# Substitutions in a minibinder against phosphohistidine phosphatase

The target is phosphohistidine phosphatase from Verrucomicrobiae.

Target sequence: MKELFLIRHAKSDWNDPGIPDHDRPLNSRGERDAPRMAAALKEQGILPDAVVSSTATRAKETAKTVCDGLGFSPDTIELNKDLYLAAPSTILRVIQQFDESAGTAFAFGHNPGMHETVNQLIGGWNVSEFPTLAVARMELNIDYWGEADWECGLLTDLLIPRRL

Starting binder sequence: SKEELAEEFIQNLVTLIRNGRPKLAVPYLEALFDDSEDEEVEKQIEKIKELLSKGEKEKAIEEIRKLIYSQREHIPLDFLEALIKQYEESMQ

Predicted complex (target, then binder):
Amino acid sequence: MKELFLIRHAKSDWNDPGIPDHDRPLNSRGERDAPRMAAALKEQGILPDAVVSSTATRAKETAKTVCDGLGFSPDTIELNKDLYLAAPSTILRVIQQFDESAGTAFAFGHNPGMHETVNQLIGGWNVSEFPTLAVARMELNIDYWGEADWECGLLTDLLIPRRL
Amino acid sequence: SKEELAEEFIQNLVTLIRNGRPKLAVPYLEALFDDSEDEEVEKQIEKIKELLSKGEKEKAIEEIRKLIYSQREHIPLDFLEALIKQYEESMQ
């Protein structure tokens, strides 16, 4: 049994089309929400063994803030450019590559791929909304990350910033 | 050009909607605007989702075109390119 958290980046600045999309920073709302989400996860006693993030600035900033609030060293976050606006098949491939010693893993990325991946992993369209900074907590019915596949997961919690 | 990419993005959504897969189209539309804080954009997206839930495909498509063209100056060009690429990869 492995535990996977798929996390969409917090809300980012959208008002300057001159900035490359990859480099858009969090906005003031995202900067407030990320530490609140970290506190909510910490209250549940959650601590990851492995963390991967998209290289996009908004994902890195979200991952750093959440991991710092949980006491997971931000310096050990793995950055993976393939997660930048990744399709579900690419997200699955990244999940399959987690270190096998990890029992609990976080992946930070983007919609629509994150939203679609959550629903494909749990085998239905049961998550109708996956807004910025949504956190899908899933138990995967696998012994090794390399076995991760569609419909192997059970959604055990869904955290959304407006519900904190 | 941005207009060409916007039209390509729109046609990707139209294909999904007309082929009976509006559930797959909505996340792309929402992803394009999720970082917008414009309340009128939010209202337009909710209207589109309501039209799709009622099966009013052509009205929803018309509203999608209106939204994307009215907002085109705010949409980063490379973001459109990335979402189009993601669509192509997902539909393989």

All structures and changes in binding described here are predicted, not measured.

## 1. Glu37Asp

According to the structural model, Glu37Asp leaves binding essentially unaffected. The binder's loop glutamate rests against target Lys11 and hydrogen-bonds to target Asn27, whereas the shorter aspartate forms a salt bridge with that lysine. One polar interaction appears to offset the other, and the starting design remains the parent.

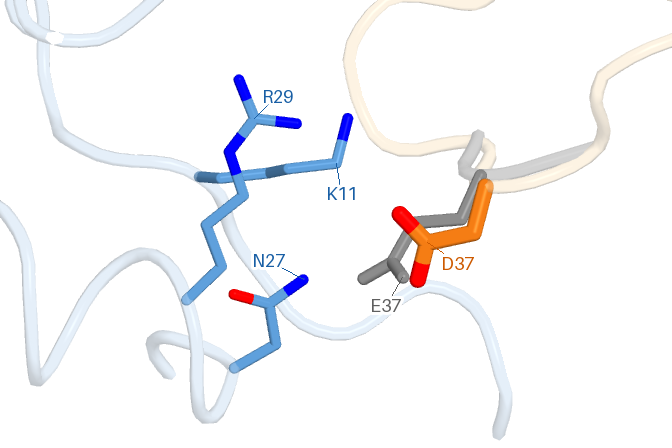
Glu37Asp near target Lys11, Asn27 and Arg29, with the old side chain gray, the new one orange and target residues blue. Each close-up shows one of several predicted models, with close polar atoms joined by dashes; the description keeps to bonds found in a majority of the models.

## 2. Leu32Glu and Asp34Glu

Per the model, Leu32Glu with Asp34Glu probably impairs recognition of the target. In the binder's loop, Asp34 pairs with target Arg8, and the longer glutamate also reaches target Arg24 and Arg58. Binder position 32, in helix 2, only grazes target Trp14 in either form. Replacing its hydrophobic side chain with a charge may outweigh the added salt bridges, although the effects are not separated.

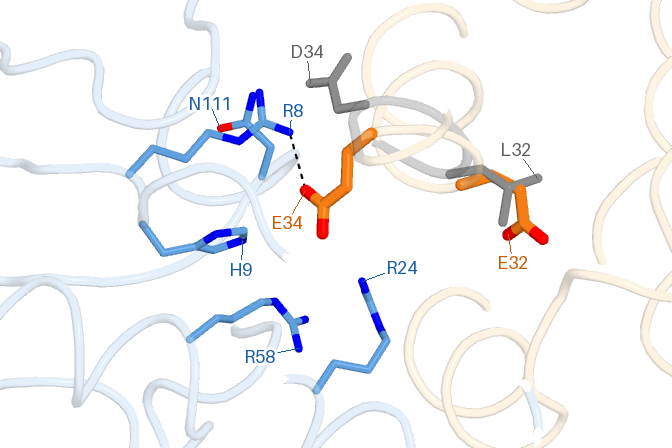
Asp34Glu and Leu32Glu with target Arg8, Arg24 and Arg58.

## 3. Asp34Arg and Ile75Leu

Should Asp34Arg and Ile75Leu be made, recognition is expected to deteriorate. Binder Arg34 pairs with target Asp21 but lies near target Arg24 and Arg58, and the salt bridge to target Arg8 disappears. Binder Asp35 also loses its bridge to target Arg24, while binder position 75 gives up a marginal contact with target Trp14. Repulsion among the arginines is a plausible cause.

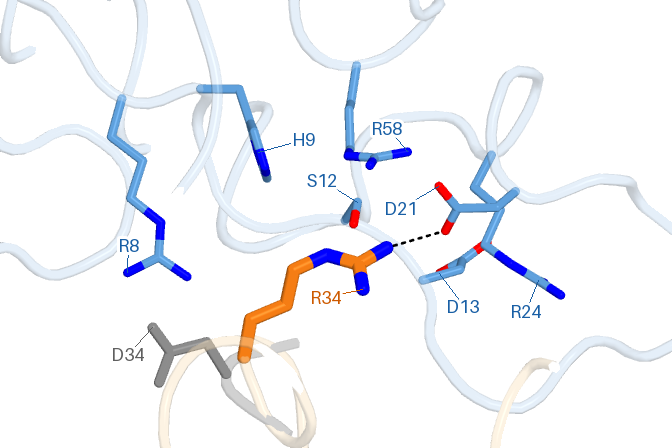
Asp34Arg among target Arg8, Asp21, Arg24 and Arg58.

## 4. Lys23Glu and Asp78Trp

The Lys23Glu and Asp78Trp variant is predicted to be about as able to bind as the parent. Binder position 23 lies against target Trp125 with either charge. In helix 5, binder Trp78 gives up the aspartate's hydrogen bond to the target Asp21 backbone but still contacts that residue and adds target Leu85. The extra packing may compensate. Neither substitution is kept.

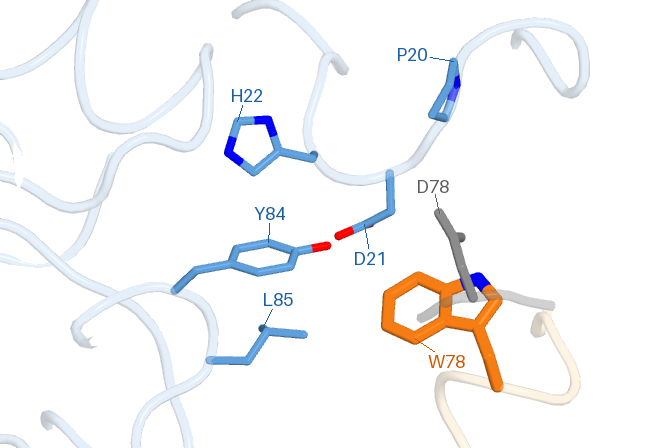
Asp78Trp beside target Asp21, Tyr84 and Leu85.

## 5. Ala82Gln and Gln86Trp

According to the structural model, Ala82Gln with Gln86Trp greatly decreases binding. In the parent's helix 5, Ala82 sits against target Leu85, and Gln86 meets target Ala86, Ala87 and Pro112. The variant cannot be placed reliably on the target, so its contacts are unknown. Two larger side chains may overcrowd this closely fitted face.

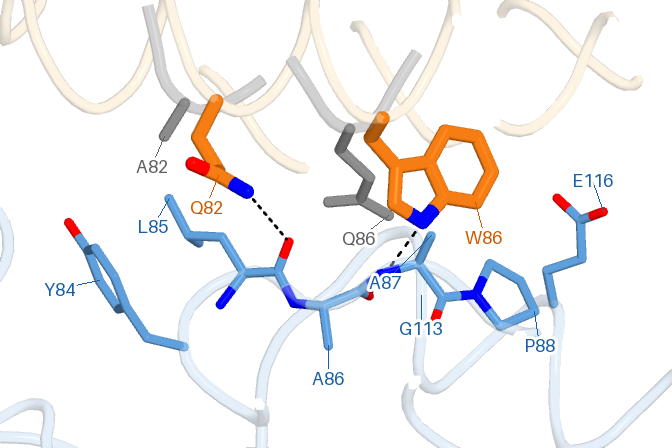
Gln86Trp and Ala82Gln with target Leu85, Ala86 and Ala87.

## 6. Asp35Glu and Asp78Ala

Per the model, Asp35Glu with Asp78Ala probably impairs recognition. Binder Glu35 bridges to target Arg8, Arg24 and Arg58 but forfeits the aspartate's hydrogen bonds to target Ser12. Binder Ala78 contacts target Tyr84 instead of Asp21, and helix 2 loses contacts with target Trp125 and Pro112. The extra salt bridges apparently fail to repay these losses.

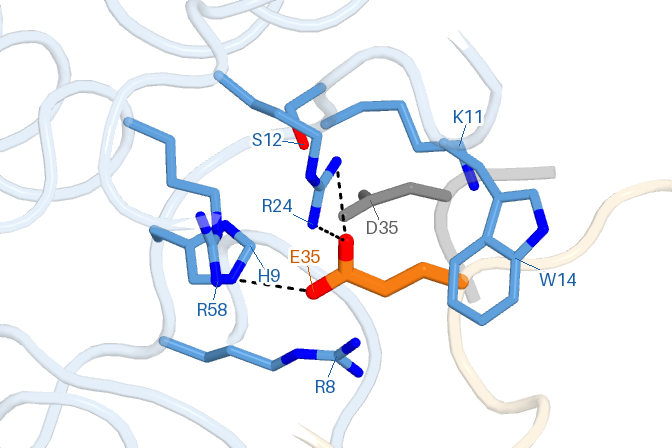
Asp35Glu with target Arg8, Ser12, Arg24 and Arg58.

## 7. Glu37Gln and Phe79Tyr

Should Glu37Gln and Phe79Tyr be made, recognition is predicted to continue largely unaltered. Binder Gln37 loses the hydrogen bond to target Asn27 and keeps only glancing contacts. Binder Tyr79 lies against target Asp21 and Leu85 as phenylalanine does, suggesting that either ring suits the site. The parent is retained.

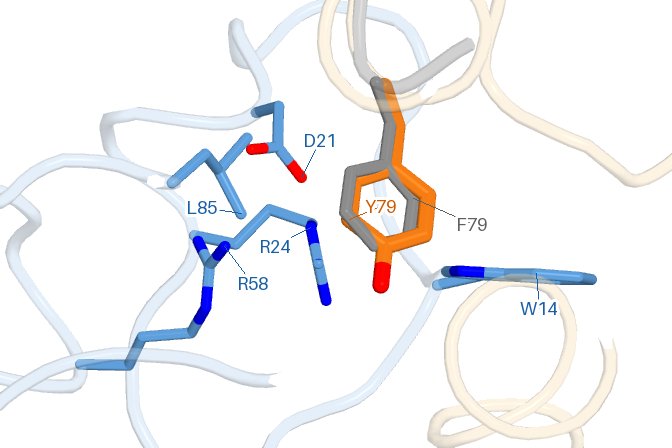
Phe79Tyr near target Trp14, Asp21 and Leu85.

## 8. Asp35Val and Pro76Leu

The Asp35Val and Pro76Leu variant is expected to bind about as well as the parent. Binder Val35 stays against target Ser12 and Trp14 but lacks the aspartate's hydrogen bonds and salt bridge. Binder Leu76 reaches target Asp21 and Arg24, whereas proline only brushes target Trp14. New packing may balance the lost polar interactions, and the pair is not carried forward.

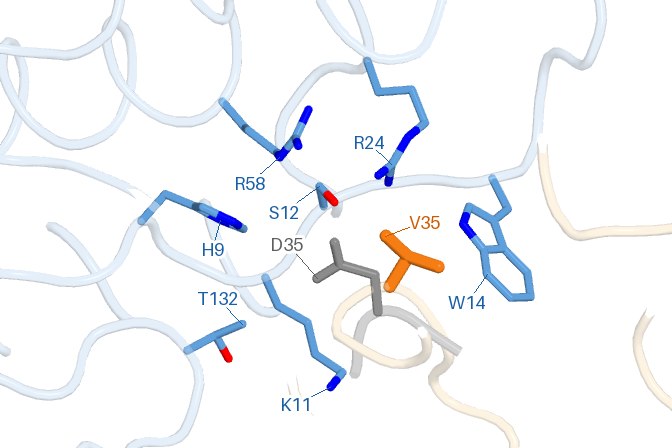
Asp35Val beside target Ser12, Trp14 and Arg24.

## 9. Glu73Gln

According to the structural model, Glu73Gln leaves binding essentially unaffected. The glutamate, in binder helix 4, scarcely reaches target Pro17, and glutamine makes no persistent contact. Charge seems to matter little at this peripheral position, and the parent stands.

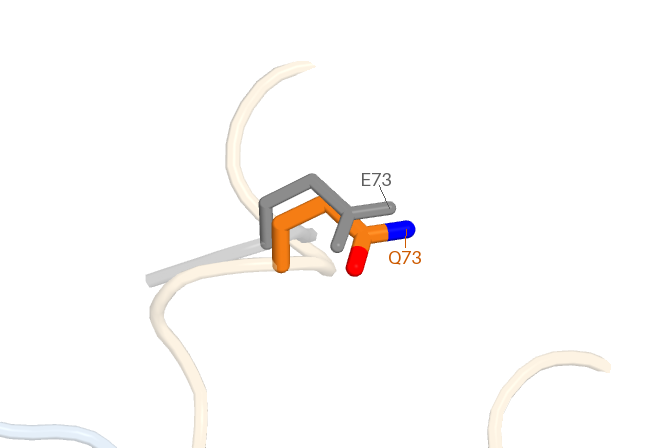
Glu73Gln, with no target residue close enough to be drawn.

## 10. Asp78His

Per the model, Asp78His probably impairs recognition severely. Binder Asp78 contacts target Asp21 and hydrogen-bonds to its backbone, whereas histidine only skims target Tyr84 and Leu85. This single substitution shows that the position matters. Since the tolerated tryptophan of design 4 retains contact with target Asp21, losing that contact is a likelier explanation than bulk or the missing hydrogen bond alone.

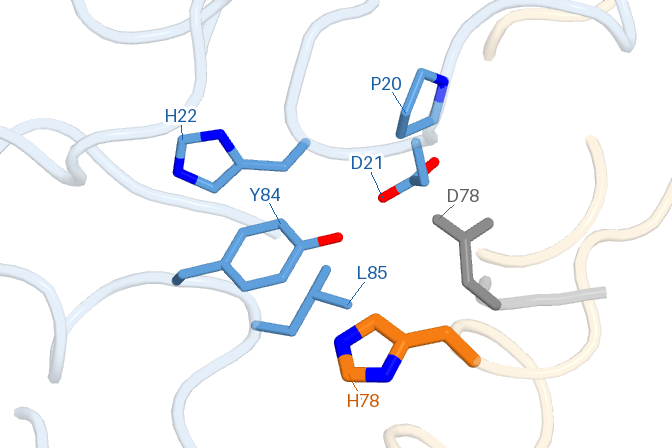
Asp78His near target Asp21, Tyr84 and Leu85.

## 11. Phe79Tyr and Gln86Val

Should Phe79Tyr and Gln86Val be made, recognition is predicted to improve. Binder Tyr79 preserves the contacts with target Asp21 and Leu85. Binder Val86 gives up a hydrogen bond to the target Ala86 backbone and nestles against target Leu85, Ala87 and Pro112. A compact hydrophobic side chain plausibly suits this nonpolar patch better than an amide. This design becomes the parent.

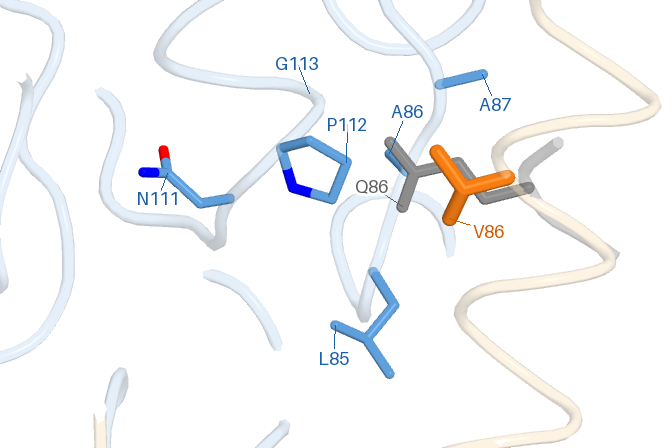
Gln86Val with target Leu85, Ala87 and Pro112.

## 12. Ser36Phe and Leu83Tyr

The Ser36Phe and Leu83Tyr variant is predicted to be far less able to bind than the new parent. Binder position 36 loses its backbone hydrogen bond to target Lys11. Binder Tyr83 engages target Asn111 and Pro112, which leucine hardly reaches, but binder Asp78 separates from target Asp21. The larger rings may shift the binder off established contacts, though neither can be blamed individually.

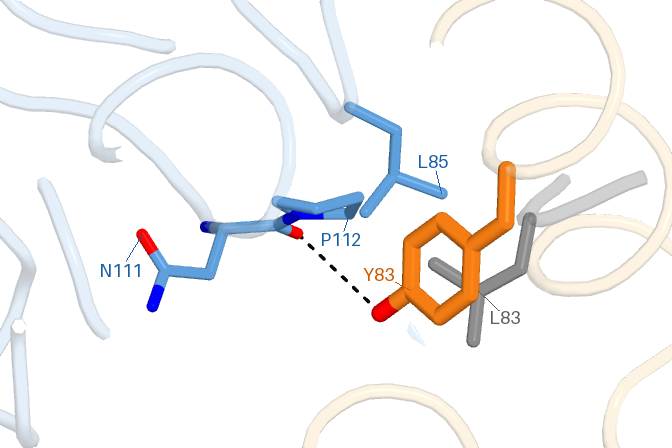
Leu83Tyr beside target Leu85, Asn111 and Pro112.

## 13. Tyr79Lys

According to the structural model, Tyr79Lys decreases binding. The binder's lysine still meets target Asp21 but loses the ring's contact with target Leu85 and brings a positive charge near target Arg24 and Arg58. Both reduced hydrophobic packing and repulsion probably contribute.

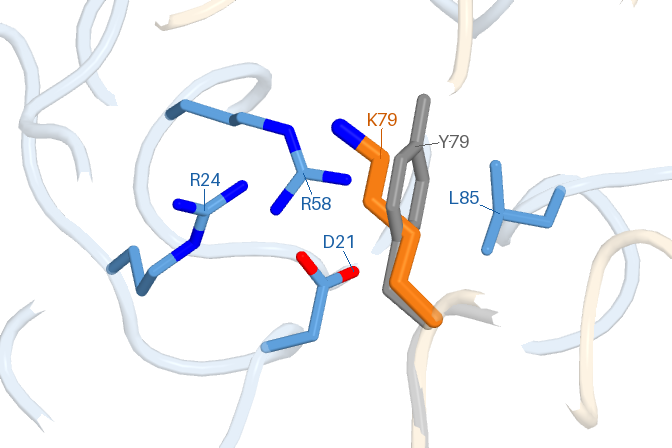
Tyr79Lys among target Asp21, Arg24, Arg58 and Leu85.

## 14. Pro76Arg

Per the model, Pro76Arg probably enhances recognition. In the current parent, this loop proline rests on target Trp14. Arginine keeps that contact, lies against target Arg24 and hydrogen-bonds to the target Ile19 backbone. These gains apparently outweigh both the nearby like charge and a lost backbone hydrogen bond between binder Ser36 and target Lys11. The substitution is carried forward.

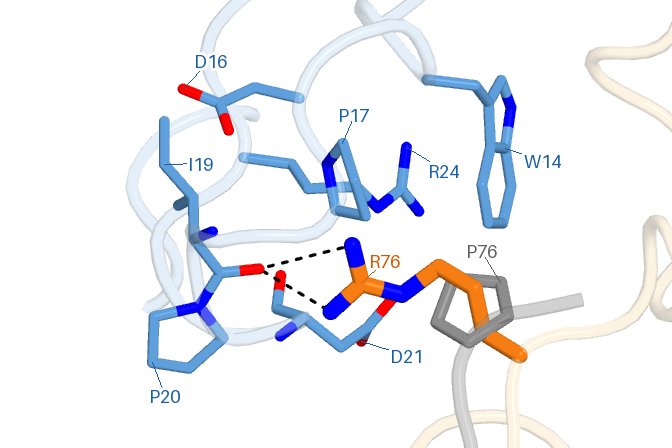
Pro76Arg with target Trp14, Ile19 and Arg24.

## 15. Asp34Glu and Asp78Met

Should Asp34Glu and Asp78Met be made, recognition is expected to deteriorate sharply. Binder Glu34 trades the salt bridge with target Arg8 for bridges with target Arg24 and Arg58 and a hydrogen bond to target His9. Binder Met78 leaves target Asp21 for Tyr84. The resemblance to design 10 points toward the methionine, without isolating it.

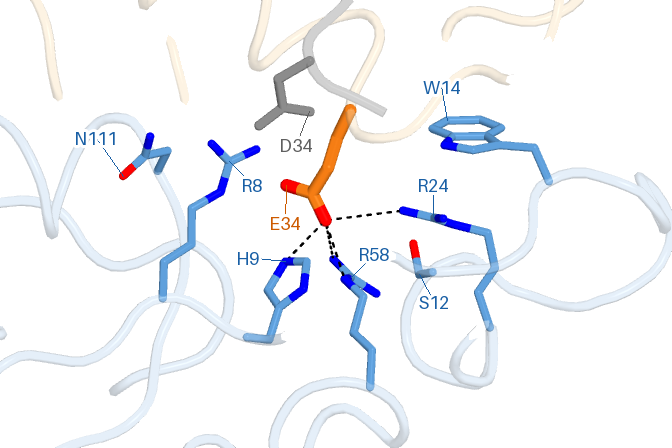
Asp34Glu near target Arg8, His9, Arg24 and Arg58.

## 16. Val86Gln

The Val86Gln reversion is predicted to leave the binder less able to bind. Glutamine recovers its hydrogen bond to the target Ala86 backbone but loses valine's contact with target Leu85. This isolates a benefit of valine, first introduced in design 11, and suggests that nonpolar fit is worth more here than the hydrogen bond. Valine stays.

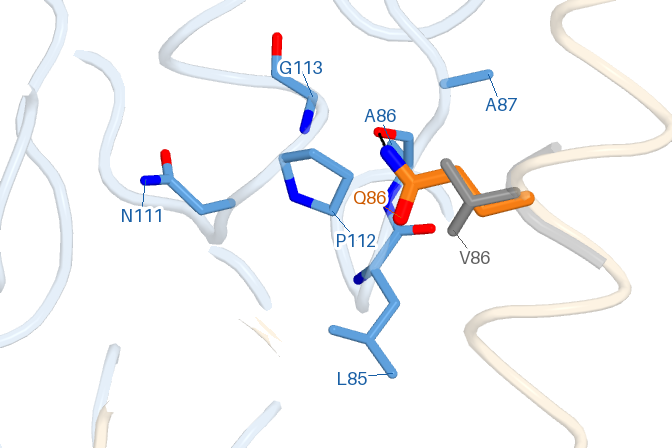
Val86Gln beside target Leu85, Ala86, Ala87 and Pro112.

## 17. Pro27Ile and Asp34Glu

According to the structural model, Pro27Ile with Asp34Glu increases binding. Binder Glu34 keeps the salt bridge to target Arg8, adds bridges to target Arg24 and Arg58, and makes a backbone hydrogen bond to target Trp14. Binder Ile27 contacts target Pro112 and His115 as proline does, and may suit helix 2 better. Elsewhere, binder Leu24, Asp35 and Leu83 gain interactions with target Glu116, Lys11 and Pro112, respectively. Neither substitution can be credited alone, and both enter the parent.

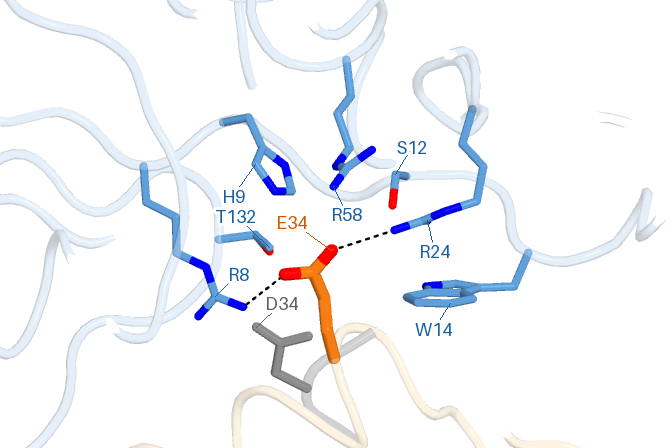
Asp34Glu with target Arg8, Trp14, Arg24 and Arg58.

## 18. Glu89Asp

Per the model, Glu89Asp probably leaves recognition intact. Either acid at this position in binder helix 5 only grazes target Ala87. Binder Leu83 and Val86 lose contacts with target Pro112 and Ala87, respectively, at no evident cost. The substitution is not adopted.

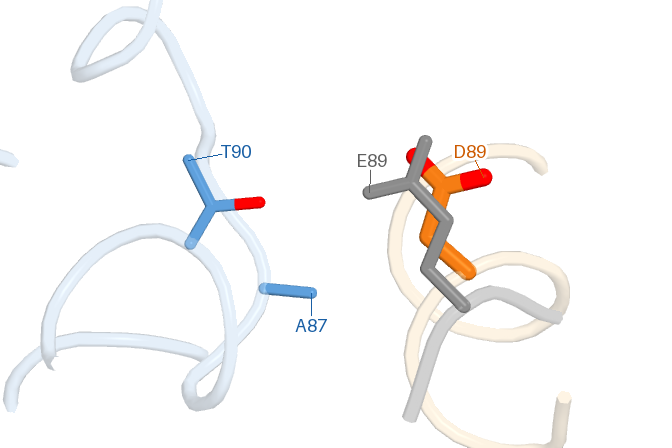
Glu89Asp near target Ala87 and Thr90.

## Final design and what the predictions favor

Design 17 is the best overall, with predicted binding far better than that of the starting design. It carries Pro27Ile, Asp34Glu, Pro76Arg, Phe79Tyr and Gln86Val.

Final binder sequence: SKEELAEEFIQNLVTLIRNGRPKLAVIYLEALFEDSEDEEVEKQIEKIKELLSKGEKEKAIEEIRKLIYSQREHIRLDYLEALIKVYEESMQ

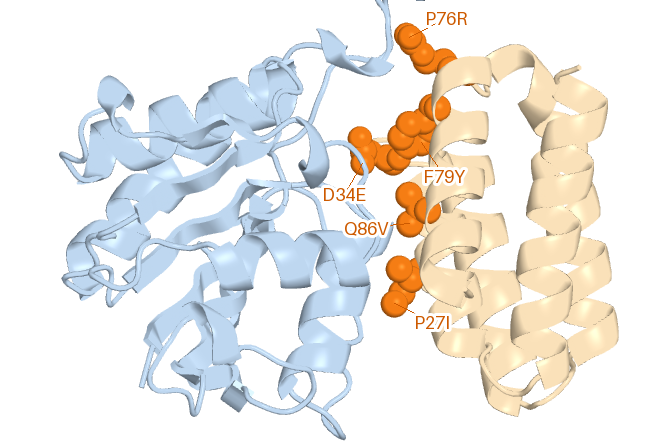
The final complex, with the target pale blue, the binder pale orange and side chains that differ from the start as orange spheres.

The predictions favor an acidic binder loop facing the target's basic residues. Binder Glu34 spans target Arg8, Arg24 and Arg58, while binder Asp35 engages target Lys11, Ser12 and Trp14. Extra salt bridges are no guarantee, since Glu34 also occurs in two designs predicted to bind worse. Positive charge is best avoided at binder positions 34 and 79, yet arginine is favored at 76, where it reaches the target Ile19 backbone.

On the nonpolar surface around target Leu85 and Pro112, the predictions favor an aromatic ring at binder position 79 and a compact valine at 86, with binder Ile27, Tyr28, Ala31 and Leu83 completing the packing. The paired enlargements at binder positions 82 and 86, and at 36 and 83, are strongly disfavored.

Finally, the predictions favor keeping binder position 78 against target Asp21. Aspartate does so through a hydrogen bond to the backbone despite the like charge, and tryptophan is tolerated alongside Lys23Glu. Designs with alanine, histidine or methionine there all lose this contact and are predicted to bind less well.